# A nanobody against a cyclophilin-like domain

The target is a cyclophilin-like domain-containing protein from Sphingomonadaceae. Its site combines strands with loops bearing proline, aromatic and charged residues.

Target sequence: MMTVEIVSGSRSWTVQMNDGPAARDFLAQLPLTLILKDYGGNEKIADLPHPLTRESAPEAVTPQAGDVAFYAPWGNLAIFYRDGHHSPGLIRLGQLRGDAAKFAGTEPLSVTIRRAERSE

Starting nanobody: EVQLVESGGGLVQAGGSLRLSCAASGFTVSEAYNTWYRQAPGKEREWVAAINVNGGTNYADSVKGRFTISRDNSKNTVYLQMNSLKPEDTAVYYCNVFVVREYYDVEEYWGQGTQVTVSS

Modelled complex:
Amino acid sequence: MMTVEIVSGSRSWTVQMNDGPAARDFLAQLPLTLILKDYGGNEKIADLPHPLTRESAPEAVTPQAGDVAFYAPWGNLAIFYRDGHHSPGLIRLGQLRGDAAKFAGTEPLSVTIRRAERSE
Amino acid sequence: EVQLVESGGGLVQAGGSLRLSCAASGFTVSEAYNTWYRQAPGKEREWVAAINVNGGTNYADSVKGRFTISRDNSKNTVYLQMNSLKPEDTAVYYCNVFVVREYYDVEEYWGQGTQVTVSS
């Protein structure tokens, strides 16, 4: 199972990645430095440099708090801290471990996203 | 009214090249997520390549290194340059777009397709 860290200053979050084609594409773009902006009071978003494959992707997803996803129509990463709307073109990449509410707030969040290090 | 019109298909020998065009009207290609799909007889439609709003691209593994998606904003047209064609590339090729009116308010459009036939 692959995990990703999201780091902002002294704060960090761990994402449990799924093993779908889009999640693999996302991992191939890491590490990334992004500014996550609040959108709609239920998610943080930032553009990704490259689109992710839609191979085997569902037509639409209704996101839940904790979802880490890619929104193909705008090409952005989306991290949900509350449930969101039924979204054509949304692809789940993984889930935040722990309390997603830590992403709540209106202020932009500067993050580094990277694969979790192996102990060896 | 949104319209997508594919052209550039035809019969070509293996190893050859074709350039497909998707002429768009009713939206601006540089502001949209543009995708090429293909469908061979008796098979499901297959994602091939995409170009997102910021110009980033991605490709299915089966075409990576051989196909290039691009756009020409002055002609409001998306292209698929197909090199080193193989018989297994034989399919009807469709261009596809998500036109985003507002975040999460998207409409998906398809062209009617253009036939590509690669003979051995």

However plausible, all structures and outcomes here are computed, not measured. Numbering runs sequentially along each chain, without an antibody scheme. Each candidate edits the incumbent, the best nanobody so far.

## CDR3, CDR1 and the CDR2 edge

Would Y103N/V106F help or hurt the predicted interaction?

Hurt. In CDR3, Tyr103 lies against the target's Tyr39, Tyr71 and Trp74 and hydrogen-bonds to Glu43 and Asn76, whereas the smaller Asn103 holds no lasting contact. Phe106 keeps valine's contact with target Pro88 but loses Pro73, and the pose shifts. Either edit could be responsible.

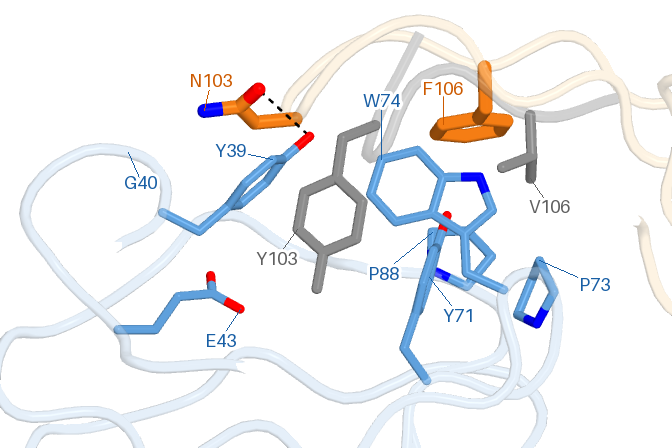
Y103N/V106F near Tyr39, Glu43 and Pro88, with old side chains gray, new ones orange and target residues blue. Each close-up shows one of several predicted models, with close polar atoms joined by dashes; the text follows the consensus of the predictions, so the two can differ.

Does Y33K/T57S give the target a stronger predicted partner than the incumbent?

No, a far weaker one. CDR1's Tyr33 rests on target Pro51, Ala72 and Pro73, and the backbone of CDR2's Thr57 hydrogen-bonds to target His50. The candidate cannot be placed reliably, perhaps because lysine's charge suits that nonpolar patch poorly, though the edits are not separated.

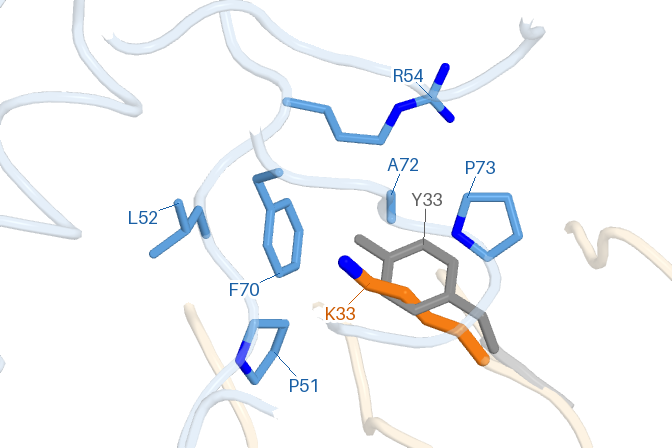
Y33K laid onto the earlier pose, near target Pro51, Ala72 and Pro73.

Is modelled binding enhanced by N54V?

No, it is essentially unaltered. CDR2's Asn54 hydrogen-bonds to the backbone of target Leu48, while valine only grazes Pro49. That bond appears dispensable.

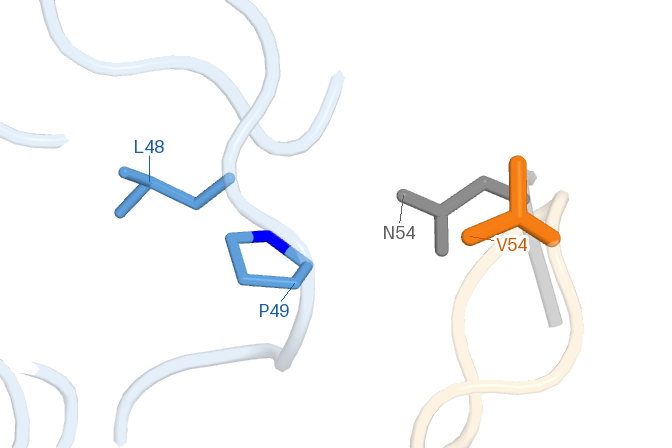
N54V beside target Leu48 and Pro49.

What is V53Y expected to do to binding strength?

Probably nothing. CDR2's Val53 hardly reaches target Pro73, whereas tyrosine hydrogen-bonds to Asp47 and leans on Trp74. The added contacts bring no evident benefit, so valine stays.

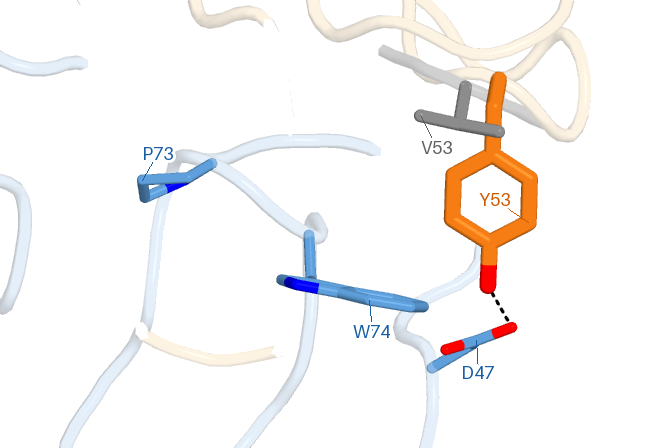
V53Y with target Asp47, Pro73 and Trp74.

Would Y103V/E108F help or hurt the modelled interaction?

Hurt, badly, leaving no dependable pose. Valine cannot reproduce Tyr103's ring packing or side-chain hydrogen bonds, while CDR3's Glu108 only skims target Arg54 to begin with. Losing tyrosine is a plausible cause, but Phe108 may contribute.

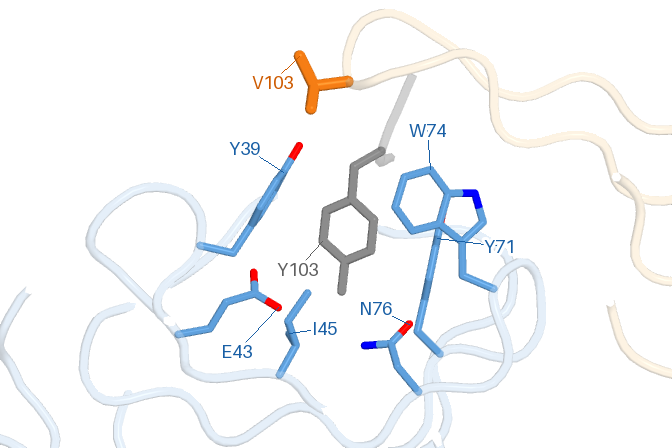
Y103V laid onto the earlier pose, among target Tyr39, Glu43, Tyr71 and Trp74.

Does Y33W/N58Y make a stronger predicted partner?

No, a much weaker one, with no trustworthy placement. In the incumbent, CDR2's Asn58 hydrogen-bonds to target Asp25 and the Pro51 backbone, and both edited positions press against that proline. Two larger side chains may crowd it.

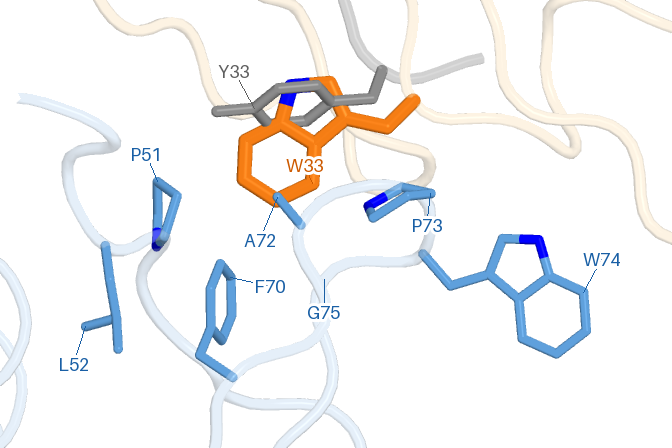
Y33W near target Pro51, Ala72 and Pro73.

Is computed binding enhanced by V106K?

No, it is greatly diminished. Binder Val106 sits against target Pro73 and Pro88, and with lysine no convincing pose emerges. This lone edit suggests that a long, charged side chain is unwelcome against those nonpolar rings.

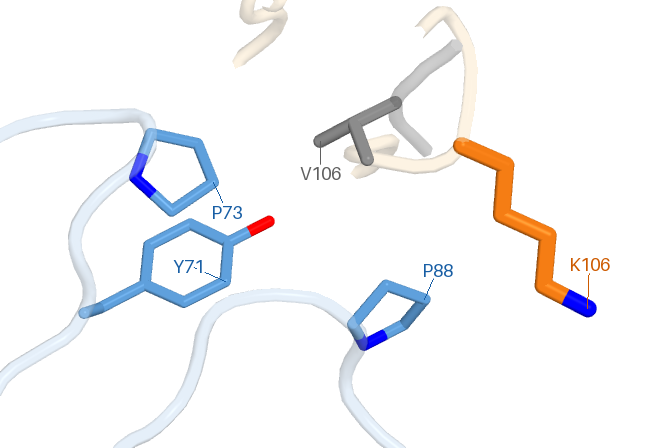
V106K laid onto the earlier pose, near target Tyr71, Pro73 and Pro88.

What should we expect Y33R to do to binding?

Probably weaken it severely. Tyr33's packing against target Pro51, Ala72 and Pro73 gives way to an uncertain placement. As with lysine, a long, positive side chain seems a poor match here.

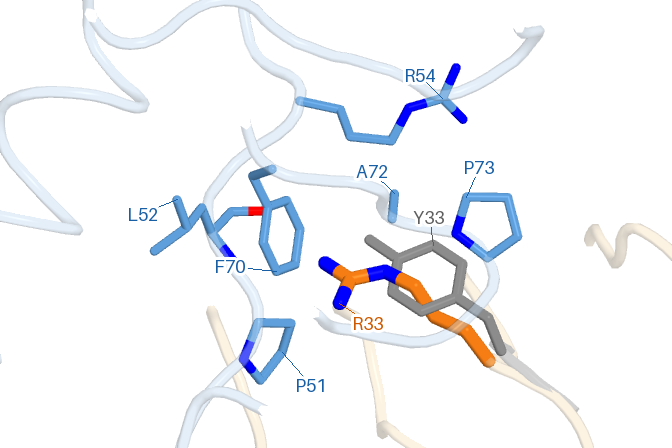
Y33R laid onto the earlier pose, near target Pro51, Arg54 and Pro73.

## CDR3 and the target's aromatic patch

Would V106L/E108Y help or hurt the predicted interaction?

Hurt. Leu106 keeps target Pro88 and trades Pro73 for Tyr71, while Tyr108 gains packing and a hydrogen bond with target Glu59. Contacts rearrange elsewhere too, with binder Val100 leaving target Pro73 and binder Thr57 losing its bond to His50. The losses may outweigh the gains.

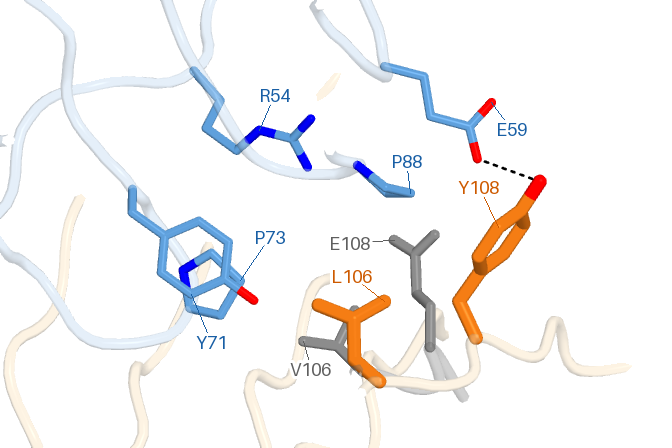
V106L/E108Y with target Glu59, Tyr71, Pro73 and Pro88.

Does E102D give the target a stronger partner in the model?

Yes, a stronger one, and it becomes the incumbent. CDR3's Glu102 only brushes target Trp74, and the shorter aspartate, with the same charge, brushes Tyr39 as well. Such faint contacts do not explain the gain.

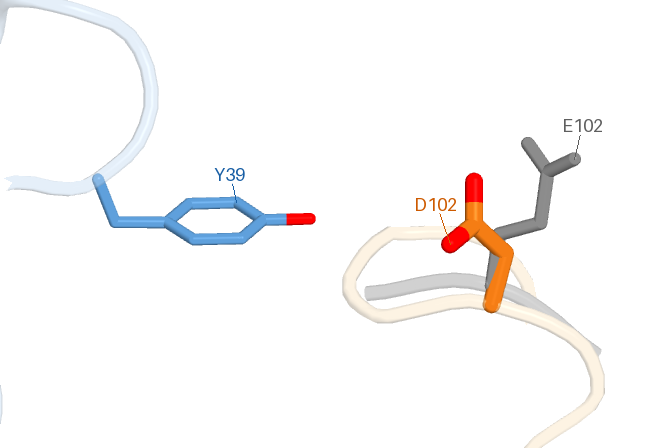
E102D beside target Tyr39.

Is predicted binding enhanced by Y103R/V106I?

Yes, and both edits carry forward. Arg103 loses tyrosine's contacts with target Ile45 and Asn76, but still lies against Tyr39, Tyr71 and Trp74 and forms a salt bridge with Glu43. Ile106 meets target Tyr71 instead of Pro73 as the pose shifts. Arginine's flat, positive tip plausibly suits aromatic rings beside an acid, although neither edit can be credited alone.

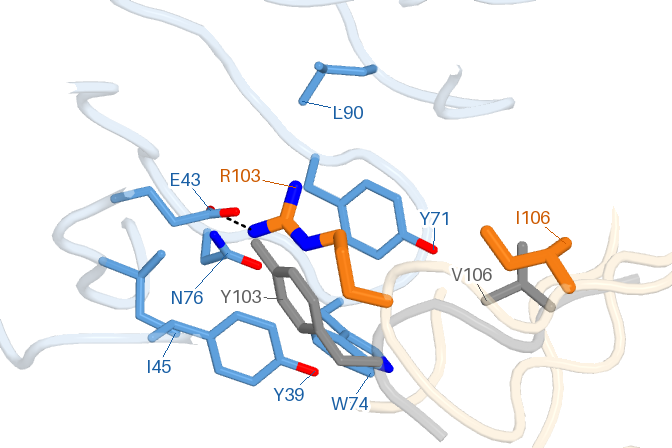
Y103R/V106I among target Tyr39, Glu43, Tyr71 and Trp74.

## Around the target's prolines and Trp74

What is N52D expected to do to binding, if anything?

Probably weaken it. At this CDR2 position, both residues make only glancing contact with target Pro51, Ala72, Pro73 and Gly75. Among other shifts, binder Ile106 moves from target Tyr71 to Pro88. The cause is unclear, though an unpaired charge may be costly here.

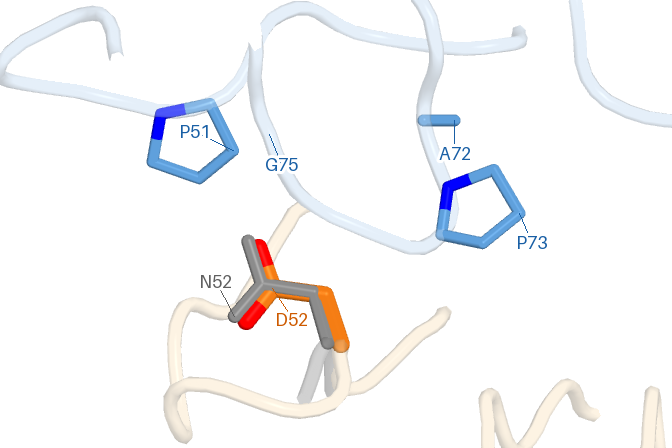
N52D near target Pro51, Ala72, Pro73 and Gly75.

Would Y33N help or hurt the computed interaction?

Neither, really, so tyrosine stays. Tyr33 now rests on target Arg54, Ala72 and Pro73, whereas asparagine hydrogen-bonds to the backbones of the latter two. Those bonds, with rearranged CDR2 contacts, may compensate for the missing ring.

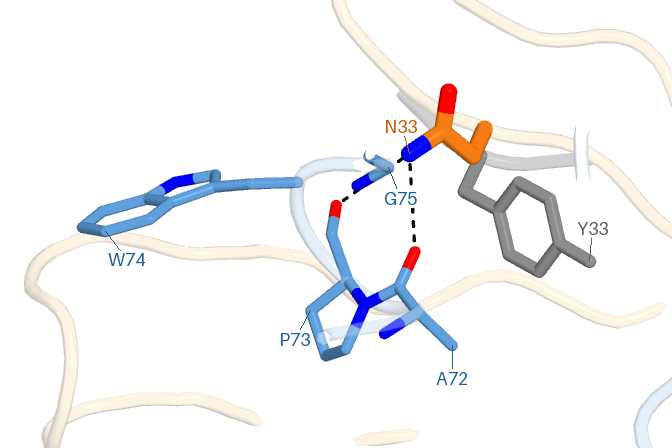
Y33N near target Ala72 and Pro73, with the old binder laid onto the new pose.

Does F98L make a stronger predicted partner than the incumbent?

No, an equivalent one, and it is not kept. CDR3's Phe98 touches target Pro73 and Pro88, while leucine retains only Pro88. A smaller hydrophobic side chain seems sufficient.

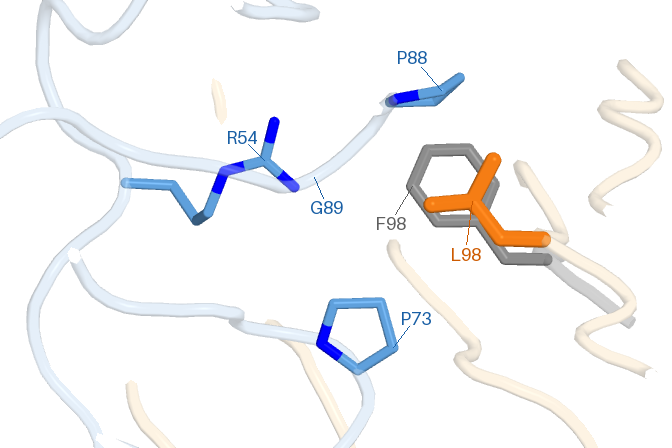
F98L with target Arg54, Pro73 and Pro88.

Is modelled binding enhanced by N58S?

Yes, and this candidate becomes the incumbent. Asn58 lies against target Pro51 and hydrogen-bonds to the Leu52 backbone, while serine scarcely reaches Leu52 and Thr53. The contacts leave the improvement unexplained.

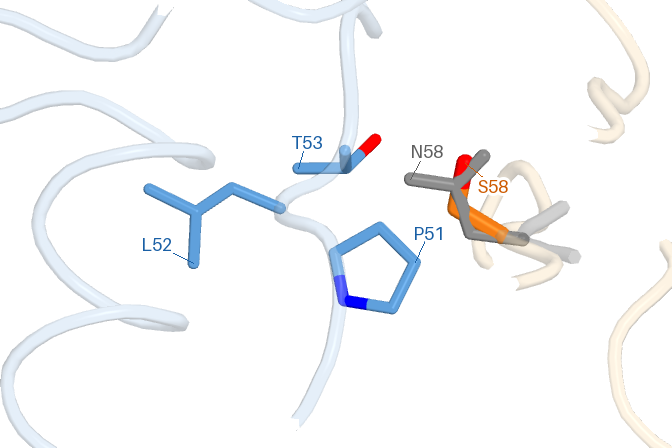
N58S beside target Pro51, Leu52 and Thr53.

What would we expect Y33V to do to binding strength?

Probably weaken it. Valine keeps target Pro73 and gains Trp74 but gives up Arg54 and Ala72, and binder Val53 loses its backbone bond to Pro73. Valine may fall short because it offers neither tyrosine's broad ring nor asparagine's hydrogen bonds.

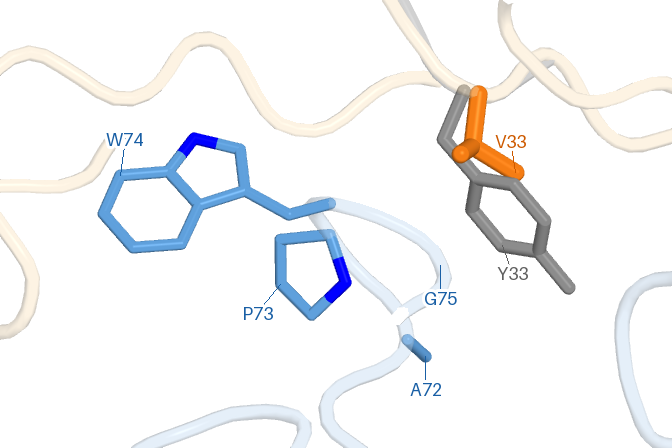
Y33V near target Pro73 and Trp74, with the old binder laid onto the new pose.

Would D102W help or hurt the predicted interaction?

Neither, so aspartate remains. Asp102 hydrogen-bonds to target Tyr39 in the incumbent, whereas tryptophan merely skims Tyr39 and Trp74. That bond seems not to be essential.

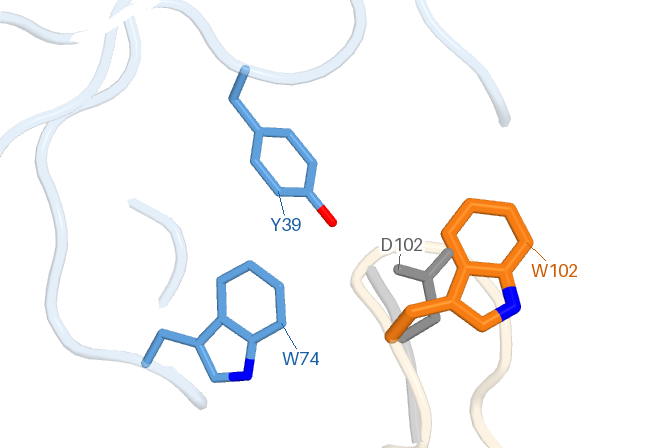
D102W beside target Tyr39 and Trp74.

## The whole interface

The best design carries N58S/E102D/Y103R/V106I and is predicted to bind far better than the start, with a confidently modelled interface.

Final sequence: EVQLVESGGGLVQAGGSLRLSCAASGFTVSEAYNTWYRQAPGKEREWVAAINVNGGTSYADSVKGRFTISRDNSKNTVYLQMNSLKPEDTAVYYCNVFVVRDRYDIEEYWGQGTQVTVSS

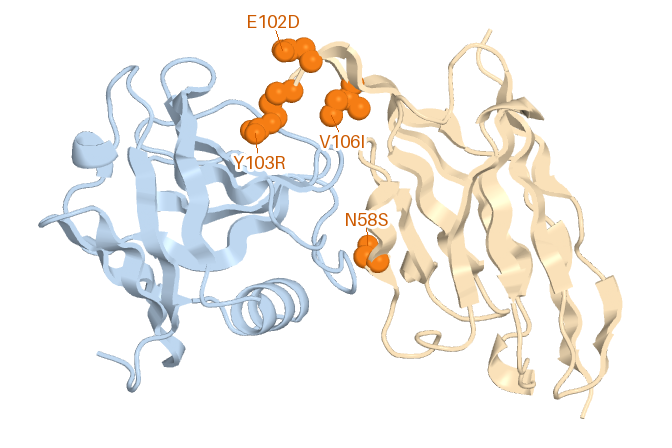
The final complex, with the target pale blue, the binder pale orange and side chains that differ from the start as orange spheres.

The predictions favor a CDR3 that covers the target's Tyr39, Tyr71 and Trp74 and offers Glu43 a partner, best achieved here by Arg103 together with hydrophobic Ile106. Around target Pro73, they favor tyrosine or hydrogen-bonding asparagine at binder position 33, and phenylalanine or leucine at 98. Binder Val53 and Asn54 hydrogen-bond to that loop's backbone, while framework Trp47 covers target Thr53 through Glu55. Serine is preferred to asparagine at 58 and aspartate to glutamate at 102, where tryptophan also serves.

The predictions disfavor arginine or valine at 33, lysine at 106 and aspartate at 52. On the less certain evidence of paired edits, they also discourage small side chains at 103, phenylalanine or leucine at 106, lysine at 33, and enlarging 33 and 58 together.